# Side-chain swaps in a minibinder against a CENP-V/GFA domain

The target is a CENP-V/GFA domain-containing protein from the fungal group Agaricomycotina, and the sequence used may be a single domain of it.

Target sequence: MPHQGSCLCGQTKITIASDQQQQLICHCLDCRQTSGSAFATNAIVLQKDVTITGPIKTYESKAATGNIVTRVFCGICGSAISHKSAYFGDKQAVQTGNFADFAKIPFLAEIFIKDRWTGLAPIEGAAQVQANP

The starting binder, a helical miniprotein of 85 residues: SSELSEEERQGLVVYALINFLSNPPAINASEAAVRRHVDRIFQSEEFRKRAREIVGEGVSEKDFEQKLELAKEEVLRIVRNFKKR

The predicted pose of the binder on its target:
Amino acid sequence: MPHQGSCLCGQTKITIASDQQQQLICHCLDCRQTSGSAFATNAIVLQKDVTITGPIKTYESKAATGNIVTRVFCGICGSAISHKSAYFGDKQAVQTGNFADFAKIPFLAEIFIKDRWTGLAPIEGAAQVQANP
Amino acid sequence: SSELSEEERQGLVVYALINFLSNPPAINASEAAVRRHVDRIFQSEEFRKRAREIVGEGVSEKDFEQKLELAKEEVLRIVRNFKKR
Repeated sequence: MPHQGSCLCGQTKITIASDQQQQLICHCLDCRQTSGSAFATNAIVLQKDVTITGPIKTYESKAATGNIVTRVFCGICGSAISHKSAYFGDKQAVQTGNFADFAKIPFLAEIFIKDRWTGLAPIEGAAQVQANP
Repeated sequence: SSELSEEERQGLVVYALINFLSNPPAINASEAAVRRHVDRIFQSEEFRKRAREIVGEGVSEKDFEQKLELAKEEVLRIVRNFKKR
């Protein structure tokens, strides 16, 4: 079943044409700063299956690996939409908070768990993947 | 060495999960079908090219293959546990 999402102001619309069965939690600093939260929730989707329409803007930053990460957000309200880089290849990470139906989609894993805030417990049933600093 | 550092684990396992999530097997796929799918990810040129970047050019081919096998088994544990009902 395709997924429909929108930004806070409603002017940016996102369609995921493929059925998404799982999502990821990322605790890294970049994800926290771009989502404005203690973590981000992401669907990993083939670029051909993602359609984004509306008044988007982008921001480019350099990951620790040297890859340029392009982050897409609504130019009106600032809602984070997706991000991509050479690391993702023909895929992109889509921020699932913009989709009401992702509330029912389970978490496969949490990544960068060394950065998890101390007030958060591990999500039950999700794999815990640690990276060294 | 042939063991995974925490940095290697994060890099290899997360990258494999990214590839798995973008094109997962059918929800009712057998354990054998899931293993074949994960095997294909780890055998792909794209994955192995990135894996060499993560592990580093100084690692022997023998040690590289062992590191991939360790990461693959961890990915299999992750995706098999998620399939349980």

The site on the target includes nonpolar strand residues such as L24, I44, L46, I111 and V129, along with helical Y87 and F88. Target Q22, K91, L108 and the C-terminal tail from Q130 to P133 also take part. The binder meets this surface mainly through helix 1, with further contacts from helices 3 and 4.

All structures and outcomes here are predicted by a model, and none is measured in an experiment. Each trial is compared with the parent sequence, meaning the best design up to that point.

## Trial 1: S22Y

S22Y, in helix 1, is disfavored by the calculation. The small serine sits against target I44, L46 and K91, whereas the tyrosine variant cannot be placed with confidence. The ring may be too large for this spot, though there is no reliable structure to confirm it. Serine stays.

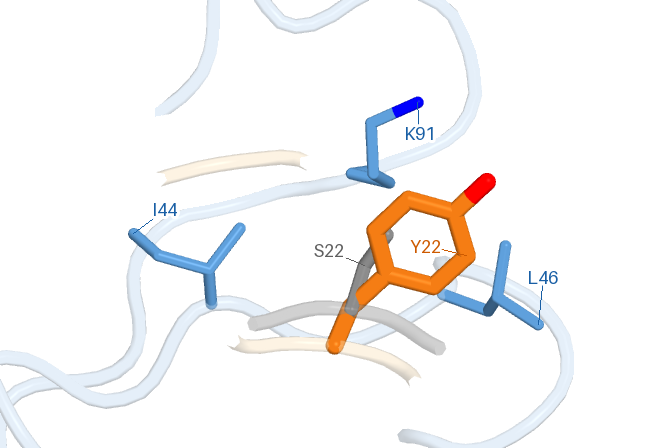
S22Y beside target I44, L46 and K91, with the old side chain in gray, the new one in orange and target residues in blue. Throughout, dashed lines are the polar contacts of just the one model drawn; only those that persist from model to model count as bonds in the text.

## Trial 2: Q10Y, Y15M and I18L

Together, the helix 1 swaps Q10Y, Y15M and I18L are predicted to be harmless, but bring no gain. Binder Y10 still touches target F112 but loses Q130 and the hydrogen bond to the A131 backbone. Binder M15 keeps target Y87 and adds a backbone hydrogen bond to it, while L18 retains the isoleucine's partners and adds target K91. Gains and losses may cancel, and the parent sequence stands.

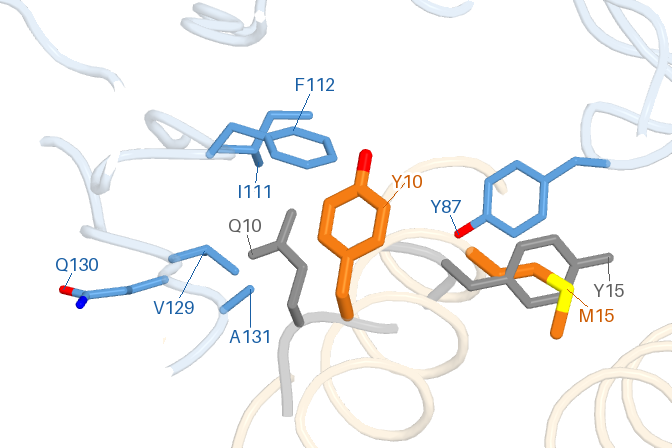
Q10Y and Y15M with target Y87, F112, Q130 and A131.

## Trial 3: R50K

R50K, in helix 3, comes out level in the prediction. Either long, positively charged side chain rests against target Y87, which suggests that they serve equally well. A new hydrogen bond from binder R85 to the target G125 backbone brings no evident benefit, and the swap is not adopted in this trial.

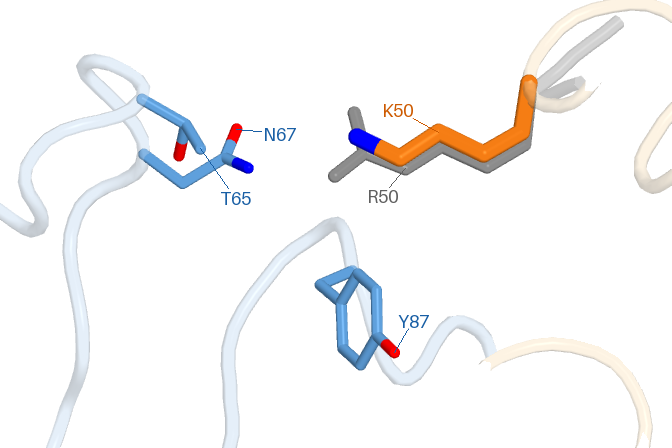
R50K near target T65, N67 and Y87.

## Trial 4: V14M

V14M is predicted to stabilize the complex. This helix 1 position trades target I111 for Y87. Elsewhere, binder F20 meets target L108, and binder Q10 loses its hydrogen bond to the target A131 backbone. The longer, flexible methionine probably fills nonpolar space that valine cannot reach. M14 is carried forward.

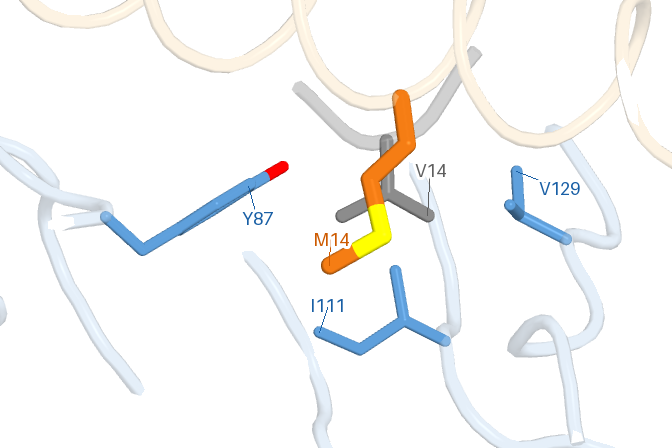
V14M among target Y87, I111 and V129.

## Trial 5: Q10D

The calculation favors Q10D, a helical turn away. Glutamine touches target V129 and Q130 and hydrogen-bonds to the Q130 backbone, while aspartate simply lies against Q130. Binder F20 also slips off target L108 in this model. These losses do not explain the improvement. D10 joins the parent sequence.

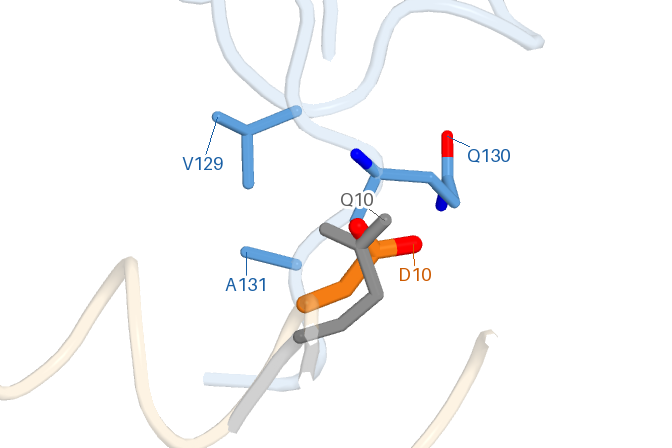
Q10D alongside target V129, Q130 and A131.

## Trial 6: I18V, L21R and I27V

Combining I18V, L21R and I27V is expected to reduce affinity sharply. In helix 1, V18 loses target F88 and R21 loses target I44, while V27 in the following loop keeps target Q21. Binder N19 also gives up its hydrogen bond to target K91, although binder D10 gains one to the target Q130 backbone. Thinner packing and a charge beside target L24 and L108 are plausible causes, but cannot be separated. All three swaps are dropped.

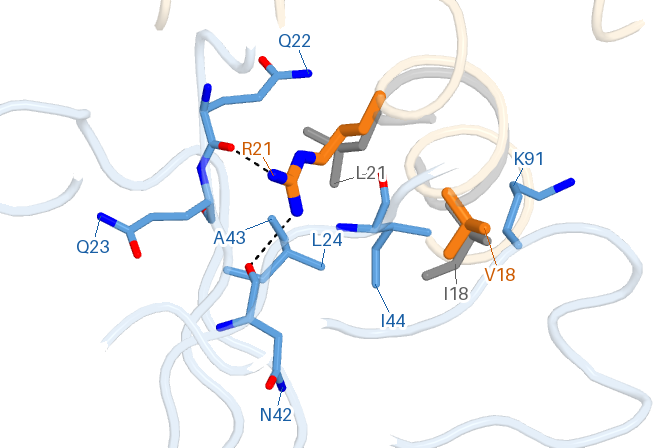
L21R and I18V with target Q22, L24, I44 and K91.

## Trial 7: L21M

L21M comes out ahead in the prediction. Methionine preserves the leucine's contacts with target Q22, L24, I44 and L108 and extends to Q23. Nearby, binder P25 gains a backbone hydrogen bond to target Q21. An unbranched nonpolar chain seems to follow this strand surface more closely, and M21 is kept.

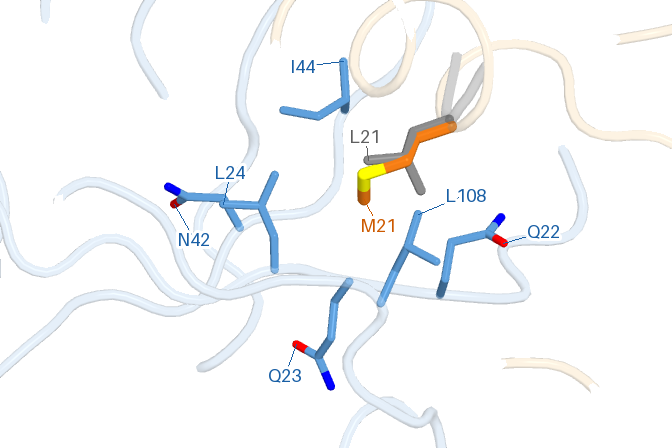
L21M against target Q22, Q23, L24, I44 and L108.

## Trial 8: F20L and M21F

The neighboring helix 1 swaps F20L and M21F are predicted to be harmful. Binder F20 touches target L108 in the parent's model, but L20 has no lasting partner. Binder F21 gains a backbone hydrogen bond to target Q22 while losing Q23, L24 and I44, and the binder's loop lets go of target Q21. The rigid ring may fit less well than methionine, though F20L could share the blame. Neither is retained.

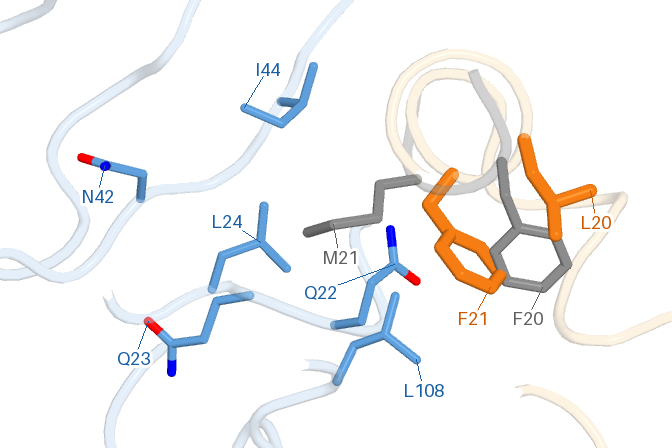
M21F and F20L with target Q22, Q23, L24, I44 and L108.

## Trial 9: I18E

I18E is predicted to destabilize the complex. From helix 1, isoleucine nestles among target I44, Y87, F88 and K91. Glutamate loses the last two and forms hydrogen bonds to target Y87 and N132, while the salt bridge between binder E46 and target K91 disappears. The new bonds probably fail to repay the cost of moving a charge from water into a largely nonpolar patch. Isoleucine remains.

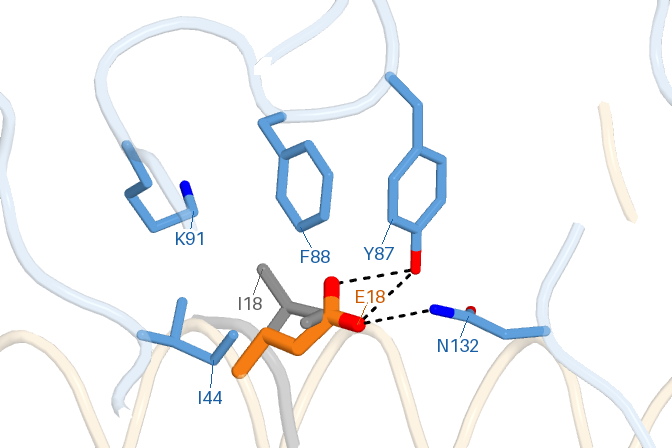
I18E among target I44, Y87, F88, K91 and N132.

## Trial 10: D10Y and N81H

D10Y with N81H is strongly disfavored by the calculation. Binder position 10 shifts from target V129 and Q130 to F112 and A131, and H81 in helix 4 reaches target G125. Binder E46 loses its salt bridge to target K91 but also escapes the like charge of target D90. Giving up the favored aspartate may matter, yet the contacts do not account for so large a drop. Both swaps are discarded.

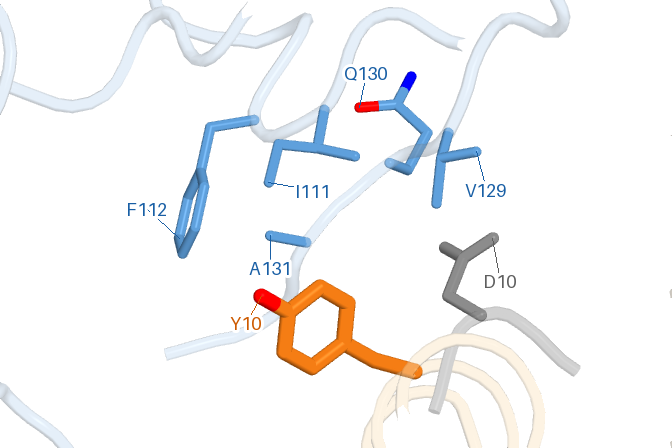
D10Y near target F112, V129, Q130 and A131.

## Trial 11: I54R

I54R, in helix 3, is expected to leave affinity about unchanged. Isoleucine has no consistent contact with the target, and arginine only grazes target N132. Binder E7 gains a hydrogen bond to that same residue, while binder E46 parts from target D90 and K91. Position 54 appears peripheral, and the parent sequence is unchanged.

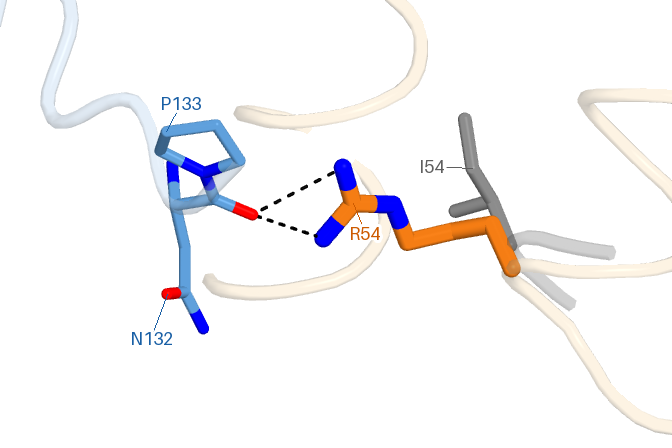
I54R beside target N132 and P133.

## Trial 12: I18V, I54N and N81Y

The set I18V, I54N and N81Y comes out behind in the prediction. Binder V18 keeps target K91 but loses I44, Y87 and F88. Binder N54 stays clear of the target, and Y81 picks up target G125. Shortening residue 18 is the likeliest cause, as trial 6 also suggests, although valine is not tested alone. The set is rejected.

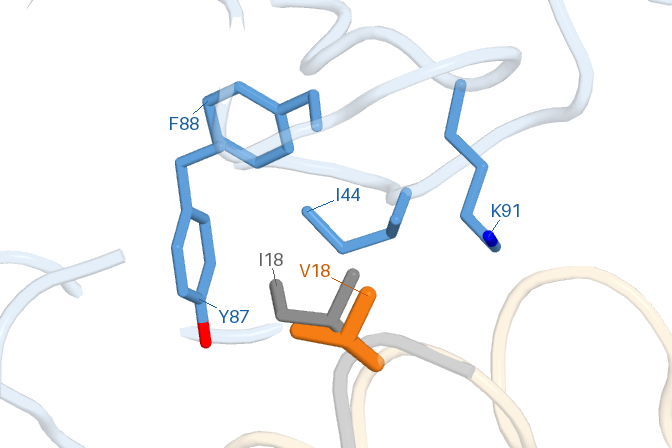
I18V with target I44, Y87, F88 and K91.

## Trial 13: M21V

M21V is expected to reduce affinity. Valine still meets target Q22 and I44 but falls short of Q23, L24 and L108, and binder S22 loses target L46. Since this swap is made alone, it is good evidence that position 21 benefits from reach as well as nonpolar character. Methionine stays.

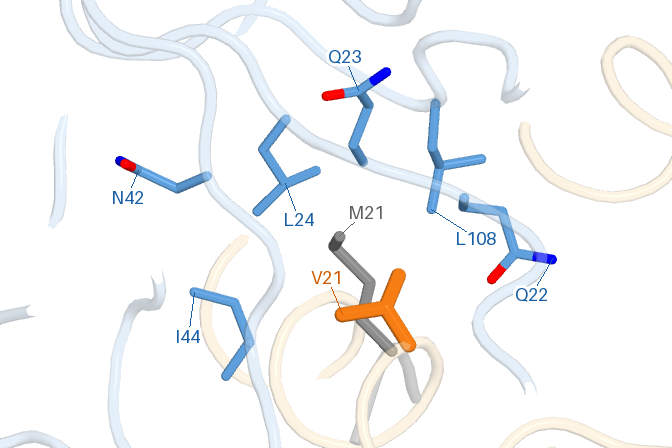
M21V facing target Q22, Q23, L24, I44 and L108.

## Trial 14: I27D and N81L

I27D and N81L together make little difference to the calculation. In the binder's loop, aspartate only brushes target Q21, where isoleucine made fuller contact. Neither residue at binder position 81 holds a steady contact. Binder M21 gains a backbone hydrogen bond to target Q22 as binder P25 loses its own to Q21, perhaps an even exchange. Neither swap is carried forward.

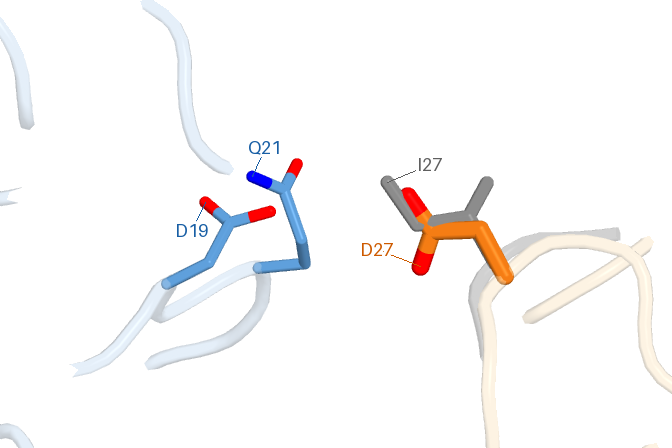
I27D next to target D19 and Q21.

## Trial 15: M14L and S22A

Pairing M14L with S22A in helix 1 is predicted to be helpful. In this comparison methionine touches only target I111, whereas leucine also engages A131 and P133 in the target's tail. Alanine keeps target L46 and K91 but loses I44. Leucine may seat the tail better, and removing a hydroxyl may suit the nonpolar surroundings of position 22. The credit cannot be divided, and both enter the parent sequence.

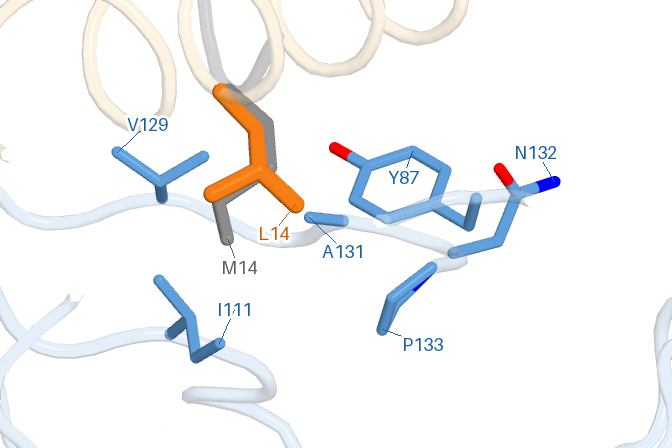
M14L with target Y87, I111, A131 and P133.

## Trial 16: G11S, E31D and R50K

G11S, E31D and R50K are jointly favored by the calculation. Binder S11 makes glancing contact with target A131, D31 in helix 2 remains off the interface, and K50 leans on target Y87 as arginine did. These contacts explain little. Replacing glycine may steady helix 1, and R50K alone was neutral in an earlier parent sequence, but no single swap can be credited. All three are kept.

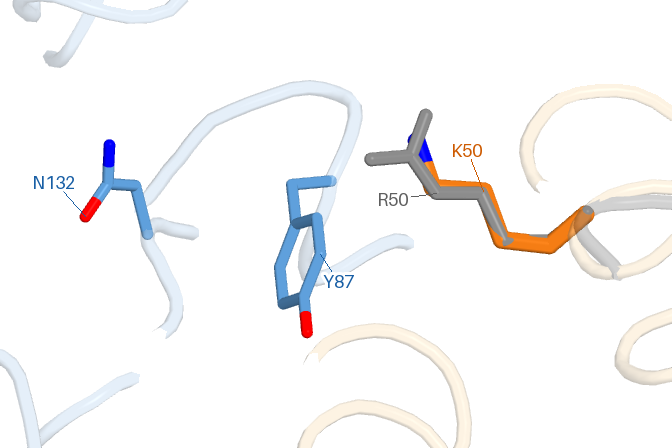
R50K beside target Y87 and N132.

## Trial 17: L14F and R85F

With L14F and R85F, the design falls far behind in the prediction. Binder F14 keeps target Y87, I111 and A131 but loses N132 and P133, and binder I18 separates from target I44. At the binder's C terminus, F85 settles against target E124 and G125, which arginine only skimmed. A bulky ring at 14 may disturb the seating of helix 1, though the terminal swap could contribute. The pair is dropped.

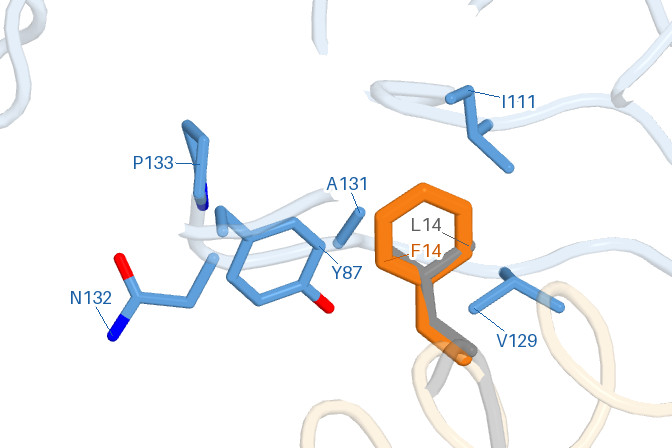
L14F among target Y87, I111, A131, N132 and P133.

## Trial 18: P25Q

P25Q, in the loop after helix 1, is predicted to be harmless but no improvement. Proline's backbone hydrogen bond to target Q21 gives way to a bond from glutamine to the target D19 backbone. Binder P24 gains target Q20, while binder I18 loses target Y87 and binder E46 leaves target D90 and K91. The changes seem to balance, and proline stays.

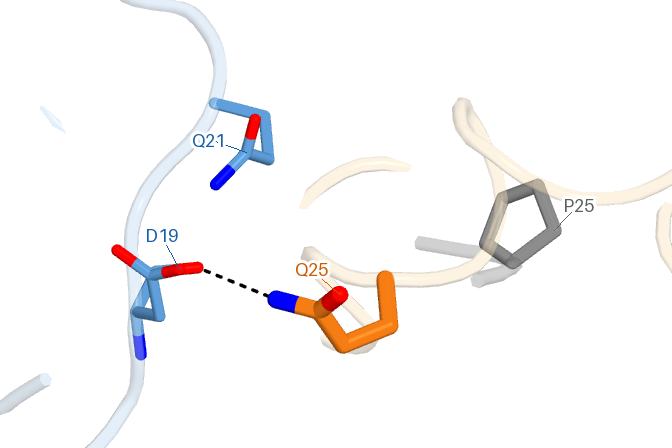
P25Q near target D19 and Q21.

## The resulting design

The best design is that of trial 16, which carries Q10D, G11S, V14L, L21M, S22A, E31D and R50K relative to the start. It comes out far ahead of the start in the prediction, and its interface is modelled with confidence.

Final sequence: SSELSEEERDSLVLYALINFMANPPAINASDAAVRRHVDRIFQSEEFRKKAREIVGEGVSEKDFEQKLELAKEEVLRIVRNFKKR

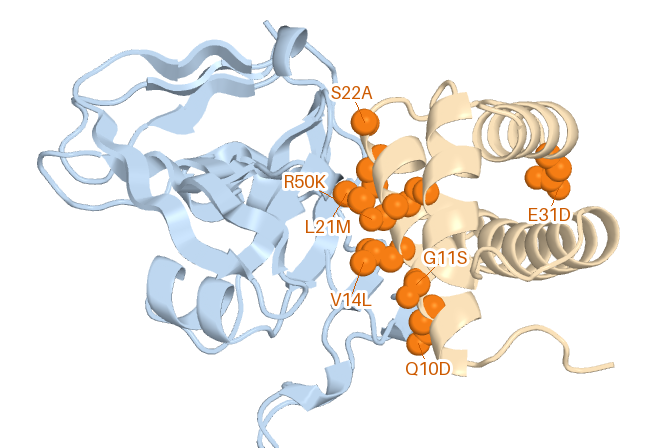
The whole final complex, with the target in pale blue, the binder in pale orange and side chains that differ from the start as orange spheres.

## What this target wants from a binder

The predictions favor a helix with medium-sized nonpolar side chains at binder positions 14, 18 and 21. Leucine at 14 spans target Y87, I111 and the tail. Isoleucine at 18 covers target I44, Y87, F88 and K91, and leucine appears tolerable there. Methionine at 21 reaches across target Q22 to L24, I44 and L108.

At the ends of this stripe, the calculation prefers aspartate at binder position 10, for reasons the contacts leave unclear, and a small residue at 22. Supporting contacts come from binder Y15 and K50 on target Y87, binder I78 on target A127, and binder F82 on target Q22 and P106 to L108. Binder positions 25, 27 and 54 appear more forgiving.

The clearest things to avoid, each disfavored alone, are glutamate at binder position 18, valine at 21 and tyrosine at 22. Phenylalanine at 14 or 21, arginine at 21 and valine at 18 are also suspect, though they occur only in disfavored combinations. Along the central stripe, the predictions favor a close nonpolar fit over added bulk or extra hydrogen bonds.